# Minibinder variants against a bacterial heavy metal transporter

The target is a heavy metal transporter from bacteria.

Target sequence: MSNEGPHTASYLVDGMTCNGCVRSVTAALNRALPDLGVNVSLADGTVTVSGRHTPEQVAAAVEDAGFDYTGPAAG

Starting binder sequence: SLETLRAVWREARRRVAELVREHPVDEVMVEGVEMYREMRRAGPSLGPEEYRRRVEEFRRRVEAIIEAAARQ

Predicted complex (target, then binder):
């Protein structure tokens, strides 16, 4: 089964150290993925995306904002 | 090159983050990000010499923003 219900995944982002970073990454993800839920966790260094997307879309948005995408988060 | 721009921005981002921790002015980081995005979009269409010049200008502009914010 390729679709198992809502797609929610978390991704590691390096270099986020303040609320300005969070706002910038959130804005970039909202531009790239306009109808999806986006949550940025400063404490965990992750972004969580709800809805259909690809990791490549997330990586592109994060890198465009000047932060470092380092892959899917475990679990 | 893009790698040179990224290296310059990573250093600037680190400095801005330290400033923001001491003076919670999140707008400084947001402005820095937007300047980086503009350079990232423009850079691939420039020749190597002009790219290098523009990266140095980017560095100076970010430093000016940091200094201005540190004086508030």
């Amino acid at each position: 089964m390729s679709n198992e219900g809502p797609h929610t995944a978390s991704y590691l982002v390096d270099g986020m150290t303040c609320n300005g970073c969070v706002r910038s990454v959130t804005a970039a993800l909202n531009r790239a993925l306009p109808d999806l839920g986006v949550n940025v966790s400063l404490a965990d260094g992750t972004v969580t995306v709800s809805g259909r997307h690809t990791p490549e879309q997330v990586a592109a948005a994060v890198e465009d904002a000047g932060f470092d995408y380092t892959g899917p988060a475990a679990g | 090159s893009l790698e040179t721009l990224r290296a310059v921005w990573r250093e600037a981002r680190r400095r801005v983050a330290e400033l923001v921790r001491e003076h919670p002015v999140d707008e400084v980081m947001v402005e820095g990000v937007e300047m980086y995005r503009e350079m990232r979009r423009a850079g691939p269409s420039l020749g190597p010499e002009e790219y290098r010049r523009r990266v140095e200008e980017f560095r100076r502009r970010v430093e000016a923003i940091i200094e201005a914010a540190a004086r508030q």

All structures and effects on binding described here are inferred by computation, not measured.

## Met29 to Trp

Tryptophan in place of Met29, in binder helix 2, ranks far lower than the starting design and is dropped. The methionine rests against target Cys18, Gly20 and Cys21, whereas the variant has no reliably modelled complex. A rigid double ring is probably too bulky for a space that suits a slender, flexible chain.

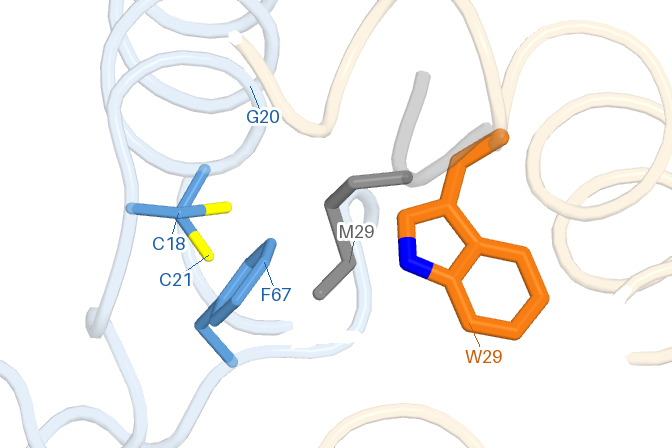
Tryptophan (orange) in place of Met29 (gray), overlaid on the earlier pose, with target Cys18, Gly20, Cys21 and Phe67 in blue. These views use one predicted model apiece and draw its polar contacts as dashes; the text follows the consensus of the predictions, so the two can differ.

## Asp26 to Glu, Ile65 to Leu

Glutamate in place of Asp26, with leucine in place of Ile65, is predicted to be tolerated, leaving the rank about the same. Asp26 lies against target Asn19 and Gly20 and hydrogen-bonds to the Gly20 backbone; the longer glutamate only grazes them. Binder Arg40 gains a salt bridge to target Asp64, which may compensate. Position 65, in helix 3, makes no lasting contact either way. Neither mutation is kept.

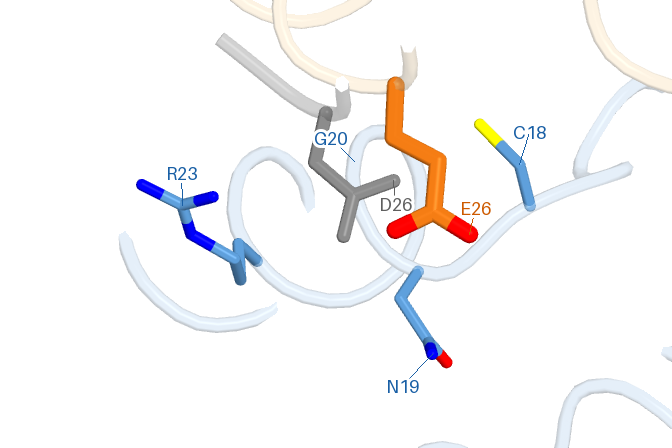
Glutamate in place of Asp26, beside target Cys18, Asn19, Gly20 and Arg23.

## Thr4 to Leu, Ala17 to Gly

Predicted affinity rises with leucine in place of Thr4 and glycine in place of Ala17, both in helix 1. Before and after, binder position 4 has no steady partner on the target and position 17 only brushes target Thr17. Binder Arg40 gains a salt bridge to target Asp64, but the local contacts do not explain the improvement. This variant becomes the best design so far.

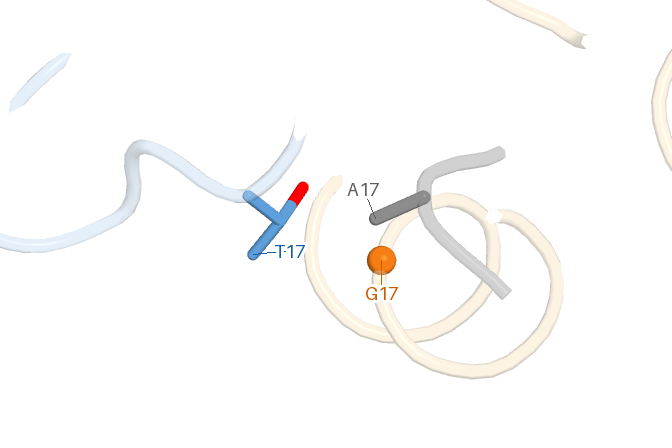
Glycine in place of binder Ala17, near target Thr17.

## Arg13 to Asn, Glu27 to Phe

Asparagine in place of Arg13, with phenylalanine in place of Glu27, is computed to be highly unfavorable against the best design so far. From helix 1, Arg13 touches target Gly15 and Phe67, hydrogen-bonds to the Gly66 backbone and forms a salt bridge with Asp68. From helix 2, Glu27 pairs with target Arg23. The variant cannot be placed with confidence, plausibly because both charges are gone.

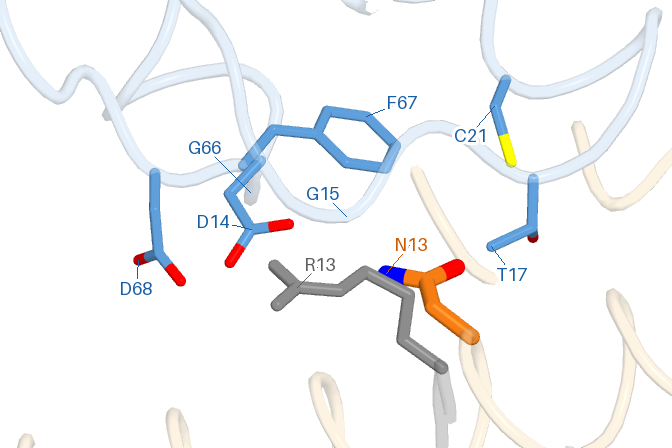
Asparagine in place of Arg13, with target residues including Gly15, Gly66, Phe67 and Asp68.

## Arg13 to Ser, Glu27 to Met

Serine in place of Arg13 and methionine in place of Glu27 together rank far lower. Again no dependable binding geometry emerges. Serine is probably too short to reach the partners of arginine, and methionine cannot form a salt bridge with target Arg23. This step does not separate the two effects.

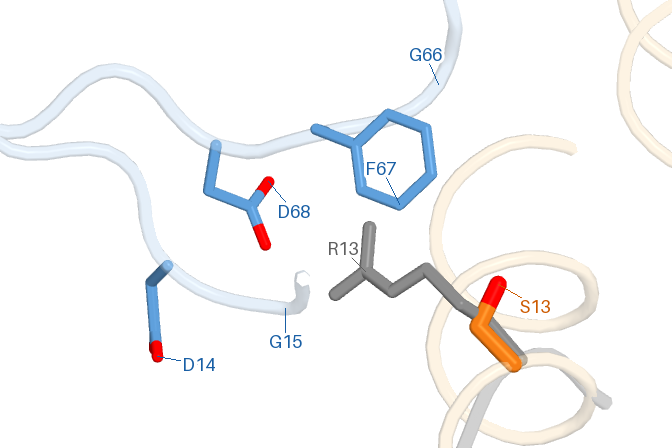
Serine in place of Arg13, overlaid on the earlier pose near target Gly15, Gly66, Phe67 and Asp68.

## Val30 to Gly

With glycine in place of Val30, in helix 2, predicted affinity falls. Valine sits against target Gly20 and Arg23, and glycine holds neither contact. Binder Asp26 also loses its packing against target Asn19, and the salt bridges from binder Glu27 and Arg40 to target Arg23 and Asp64 disappear. Valine thus seems to help seat the whole helix.

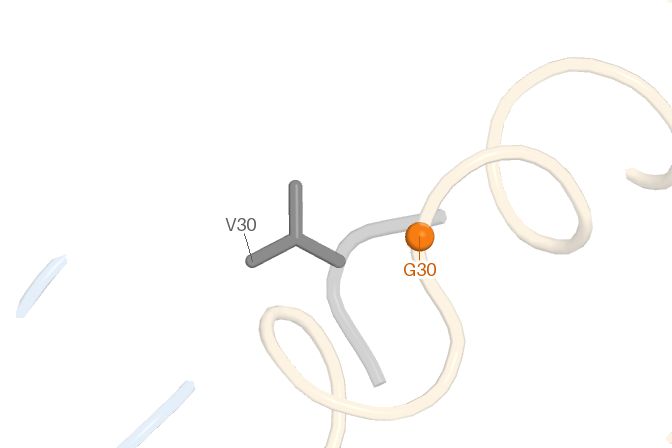
Glycine in place of Val30, with the earlier binder overlaid on the new pose and no target residue near enough to draw.

## Arg13 to Tyr, Gly17 to Thr

Tyrosine in place of Arg13, combined with threonine in place of Gly17, is predicted to be severely damaging. The model finds no convincing complex. Tyrosine offers bulk but no positive charge for target Asp68, a likely cause, although threonine could also crowd the spot where binder Gly17 skims target Thr17.

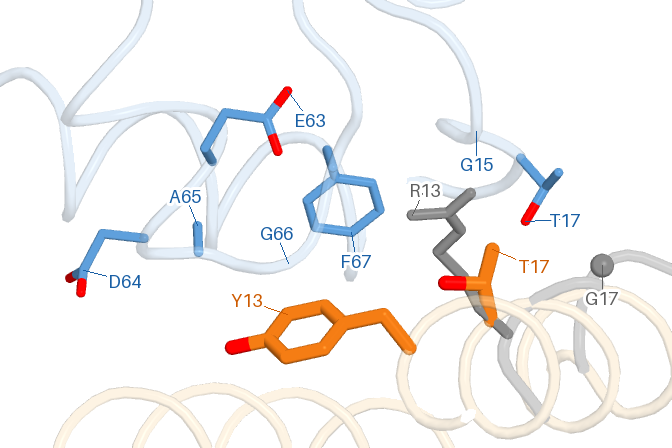
Tyrosine in place of Arg13 and threonine in place of Gly17, overlaid on the earlier pose near target Gly15, Thr17, Gly66 and Phe67.

## Arg13 to Gln, Met29 to Phe

Predicted affinity is far lower with glutamine in place of Arg13 and phenylalanine in place of Met29. The binder's placement becomes uncertain. Glutamine can donate hydrogen bonds but cannot replace the salt bridge to target Asp68, while phenylalanine may fit poorly against target Cys18, Gly20 and Cys21. Either mutation could account for the loss.

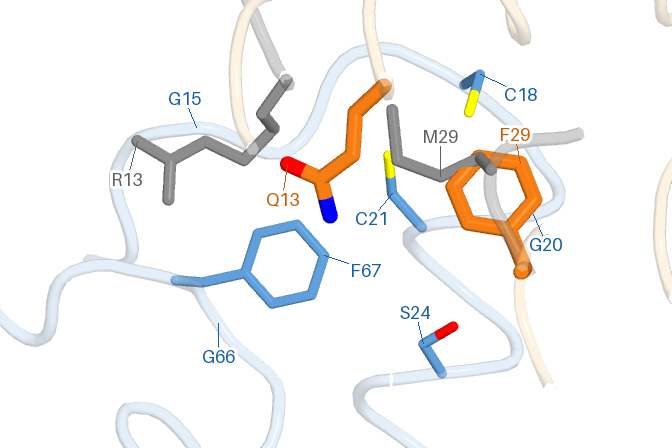
Glutamine in place of Arg13 and phenylalanine in place of Met29, with target residues including Gly15, Cys18, Cys21 and Phe67.

## Arg37 to Glu

Glutamate in place of Arg37, in helix 2, ranks far lower. The arginine lies near the like charge of target Arg31, but it also forms a salt bridge with target Asp64 and touches Ala65. Reversing the charge leaves no trustworthy pose, suggesting that complementing Asp64 matters more than relieving repulsion from Arg31.

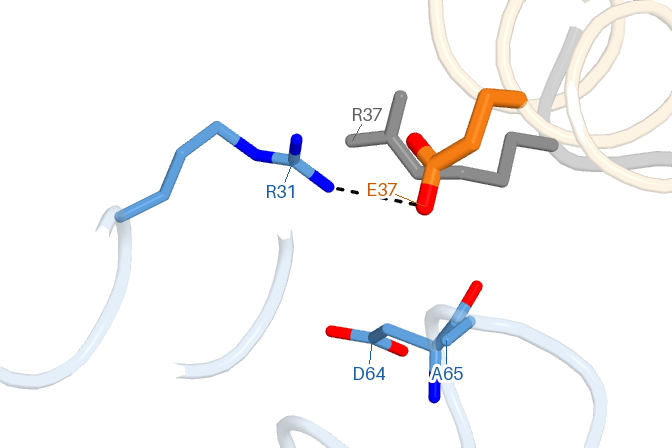
Glutamate in place of Arg37, with target Arg31, Asp64 and Ala65.

## Val30 to Asp

Aspartate in place of Val30 is computed to be unfavorable. Both the new aspartate and binder Asp26 gain salt bridges to target Arg23. However, the valine's packing is lost, as is the hold of Asp26 on target Asn19 and Gly20, including the backbone hydrogen bond. The added charge pairs appear to be worth less than the close fit they displace.

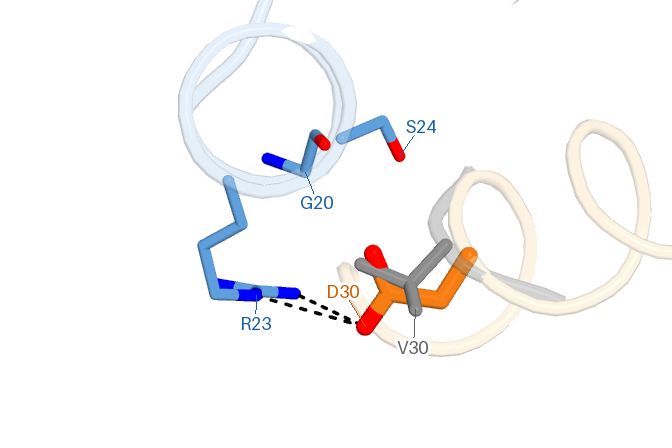
Aspartate in place of Val30, with target Gly20, Arg23 and Ser24.

## Arg10 to Lys, Arg40 to Tyr

Predicted affinity falls with lysine in place of Arg10 and tyrosine in place of Arg40. In helix 1, lysine preserves the salt bridge to target Asp68. In helix 2, tyrosine still leans on target Asp64 but gives up the salt bridge to it. That loss is a plausible cause, though the lysine may contribute.

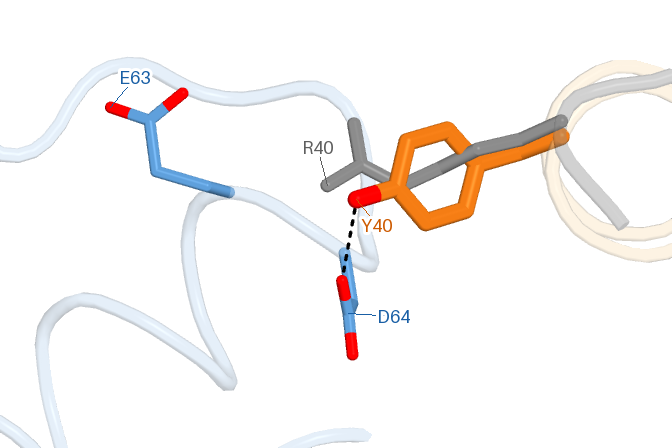
Tyrosine in place of Arg40, beside target Glu63 and Asp64.

## Val20 to Ala

Alanine in place of Val20, in binder helix 1, ranks far higher. Valine presses on target Cys18, whereas alanine scarcely reaches it. The smaller side chain may let the binder settle more comfortably against this loop, and alanine also favors helices more than valine does. The mutation joins Leu4 and Gly17 in the best design so far.

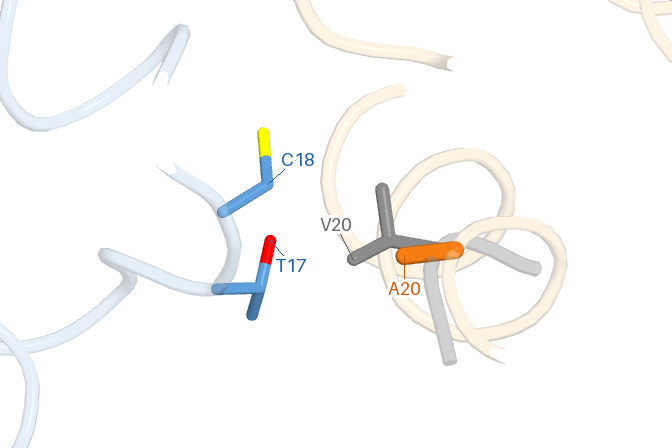
Alanine in place of binder Val20, near target Thr17 and Cys18.

## Arg6 to Glu, Tyr36 to Arg

Glutamate in place of Arg6, with arginine in place of Tyr36, is predicted to be damaging. Position 6, in helix 1, loses its salt bridges to target Glu63 and Asp68. In helix 2, Tyr36 covers target Ala65 and Gly66; arginine keeps the Gly66 contact and hydrogen-bonds to the backbone of Glu63 and Asp64. Binder Arg37 shifts from target Ala65 to Arg31, and binder Arg13 leaves target Gly15. The new hydrogen bonds apparently fail to offset these losses.

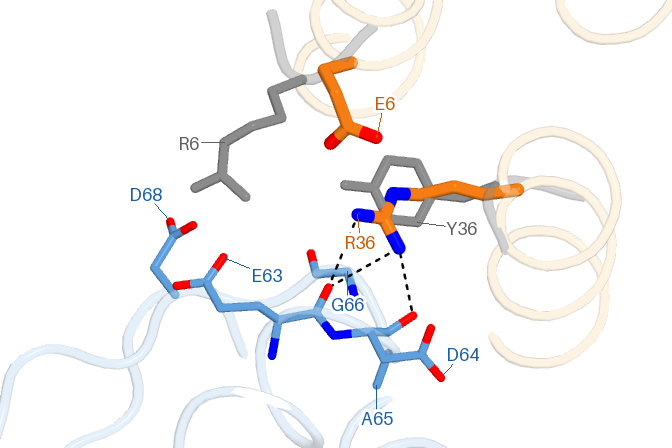
Glutamate in place of Arg6 and arginine in place of Tyr36, with target Glu63 through Gly66 and Asp68.

## Asp26 to Tyr, Arg40 to His

With tyrosine in place of Asp26 and histidine in place of Arg40, predicted affinity falls steeply. In the best design so far, Asp26 hydrogen-bonds to the backbone of both target Asn19 and Gly20. Tyrosine lies against these residues and Arg23 without those bonds. Binder Glu27 also loses its salt bridge to target Arg23, and binder Arg13 its contact with target Gly15. Position 40 makes only glancing contact before and after, which points tentatively to the tyrosine.

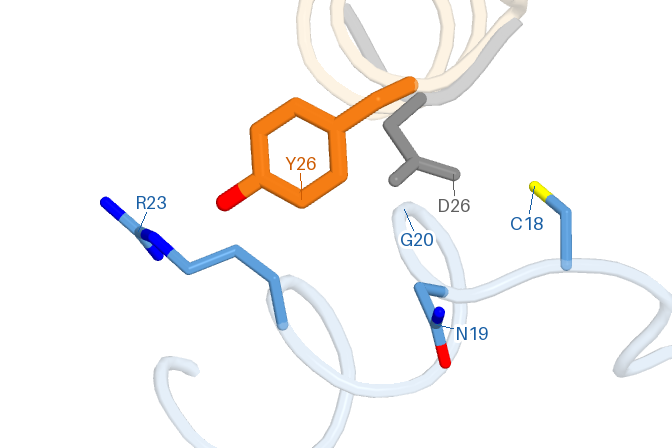
Tyrosine in place of Asp26, with target Cys18, Asn19, Gly20 and Arg23.

## Arg15 to Glu, Met29 to Tyr

Glutamate in place of Arg15 and tyrosine in place of Met29 are together computed to be strongly unfavorable. No reliable complex is obtained. Arg15, in helix 1, has no persistent target contact, so the likelier cause is another aromatic ring where methionine fits against target Cys18, Gly20 and Cys21.

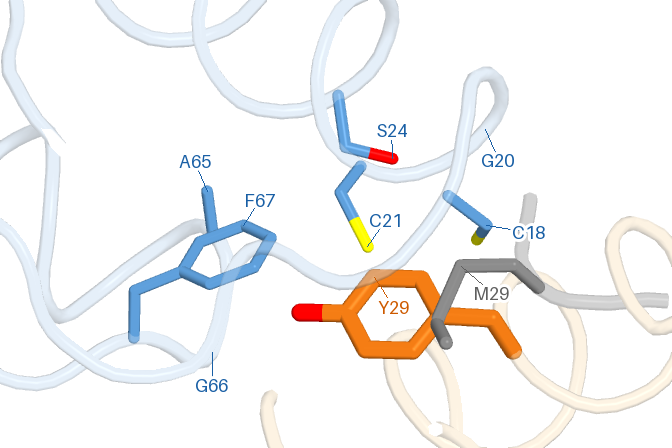
Tyrosine in place of Met29, with target residues including Cys18, Gly20, Cys21 and Phe67.

## Asp26 to Lys, Met29 to Phe

The step with lysine in place of Asp26 and phenylalanine in place of Met29 ranks far lower. Its binding geometry is unresolved. Lysine cannot accept hydrogen bonds from the backbone of target Asn19 and Gly20, and phenylalanine may crowd the target cysteines, so both mutations could disturb the same patch.

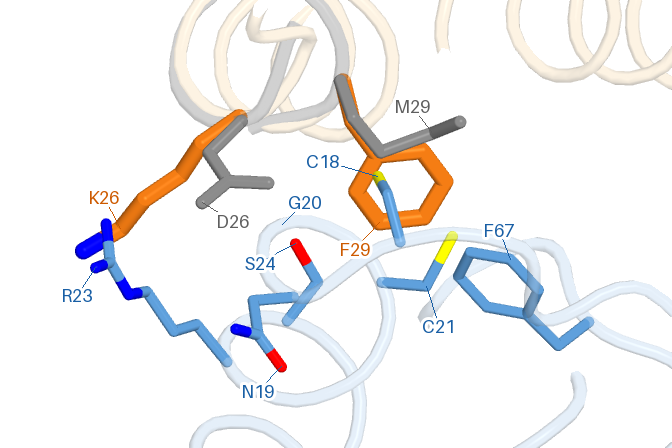
Lysine in place of Asp26 and phenylalanine in place of Met29, overlaid on the earlier pose near target Cys18 through Cys21.

## Ala12 to Leu, His23 to Lys

Leucine in place of Ala12, with lysine in place of His23, is predicted to be advantageous. Binder position 12 lies in helix 1 and position 23 in the following loop. Neither engages the target steadily before or after, so the contacts leave the gain unexplained. Both mutations pass into the best design so far.

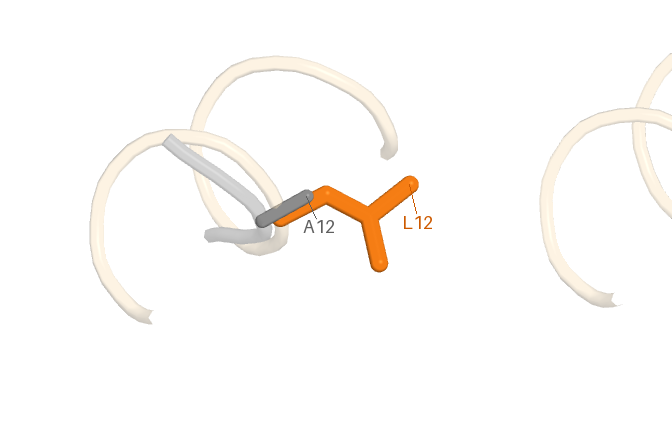
Leucine in place of Ala12, with no target residue close enough to show.

## Asp26 to His

Predicted affinity is lower with histidine in place of Asp26. Histidine touches target Asn19 and Arg23 and hydrogen-bonds to the latter, but forfeits the backbone bonds to Asn19 and Gly20. Packing against target Cys18 also passes from binder Val25 to Ala20. An acidic side chain probably suits the backbone amides at the start of this target helix better.

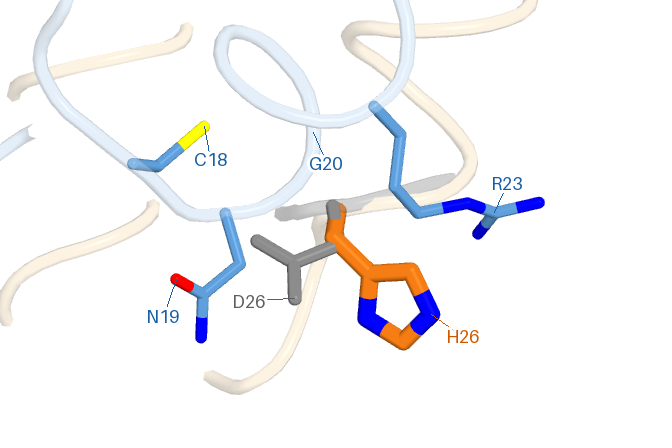
Histidine in place of Asp26, with target Cys18, Asn19, Gly20 and Arg23.

## The final design and what the predictions favor

The best design overall carries leucine in place of both Thr4 and Ala12, glycine in place of Ala17, alanine in place of Val20 and lysine in place of His23. It ranks far higher than the start, and its interface is modelled with confidence.

Final sequence: SLELLRAVWRELRRRVGELAREKPVDEVMVEGVEMYREMRRAGPSLGPEEYRRRVEEFRRRVEAIIEAAARQ

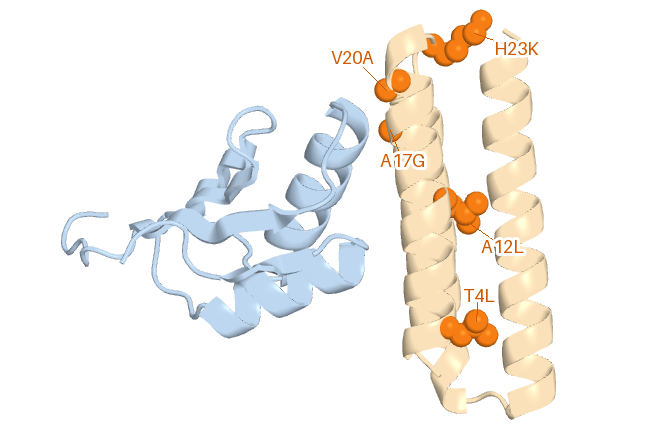
The final complex, with the target pale blue, the binder pale orange and side chains that differ from the start as orange spheres.

The predictions favor positive charge facing the target's acidic patch. Binder Arg6, Arg10 and Arg13 pair with target Asp68, Arg6 also reaches target Glu63, and binder Arg37 and Arg40 lie against target Asp64. Of these, only Arg37 is tested alone, but every variant lacking Arg13 ranks far lower.

Around the target cysteines, the favored binder residues are a flexible methionine at 29, a compact hydrophobic valine at 30 and a small alanine at 20. An acid suits position 26, where aspartate bonds to the target backbone, and binder Glu27 complements target Arg23. Binder Trp9, Val33 and Tyr36 cover the target stretch from Ala65 to Phe67, though their individual contributions are untested.

The predictions argue against aromatic rings at 29, glycine or aspartate at 30, non-acidic replacements at 26, and acids in place of the interface arginines. They also disfavor gaining a salt bridge at the expense of close packing and backbone hydrogen bonds.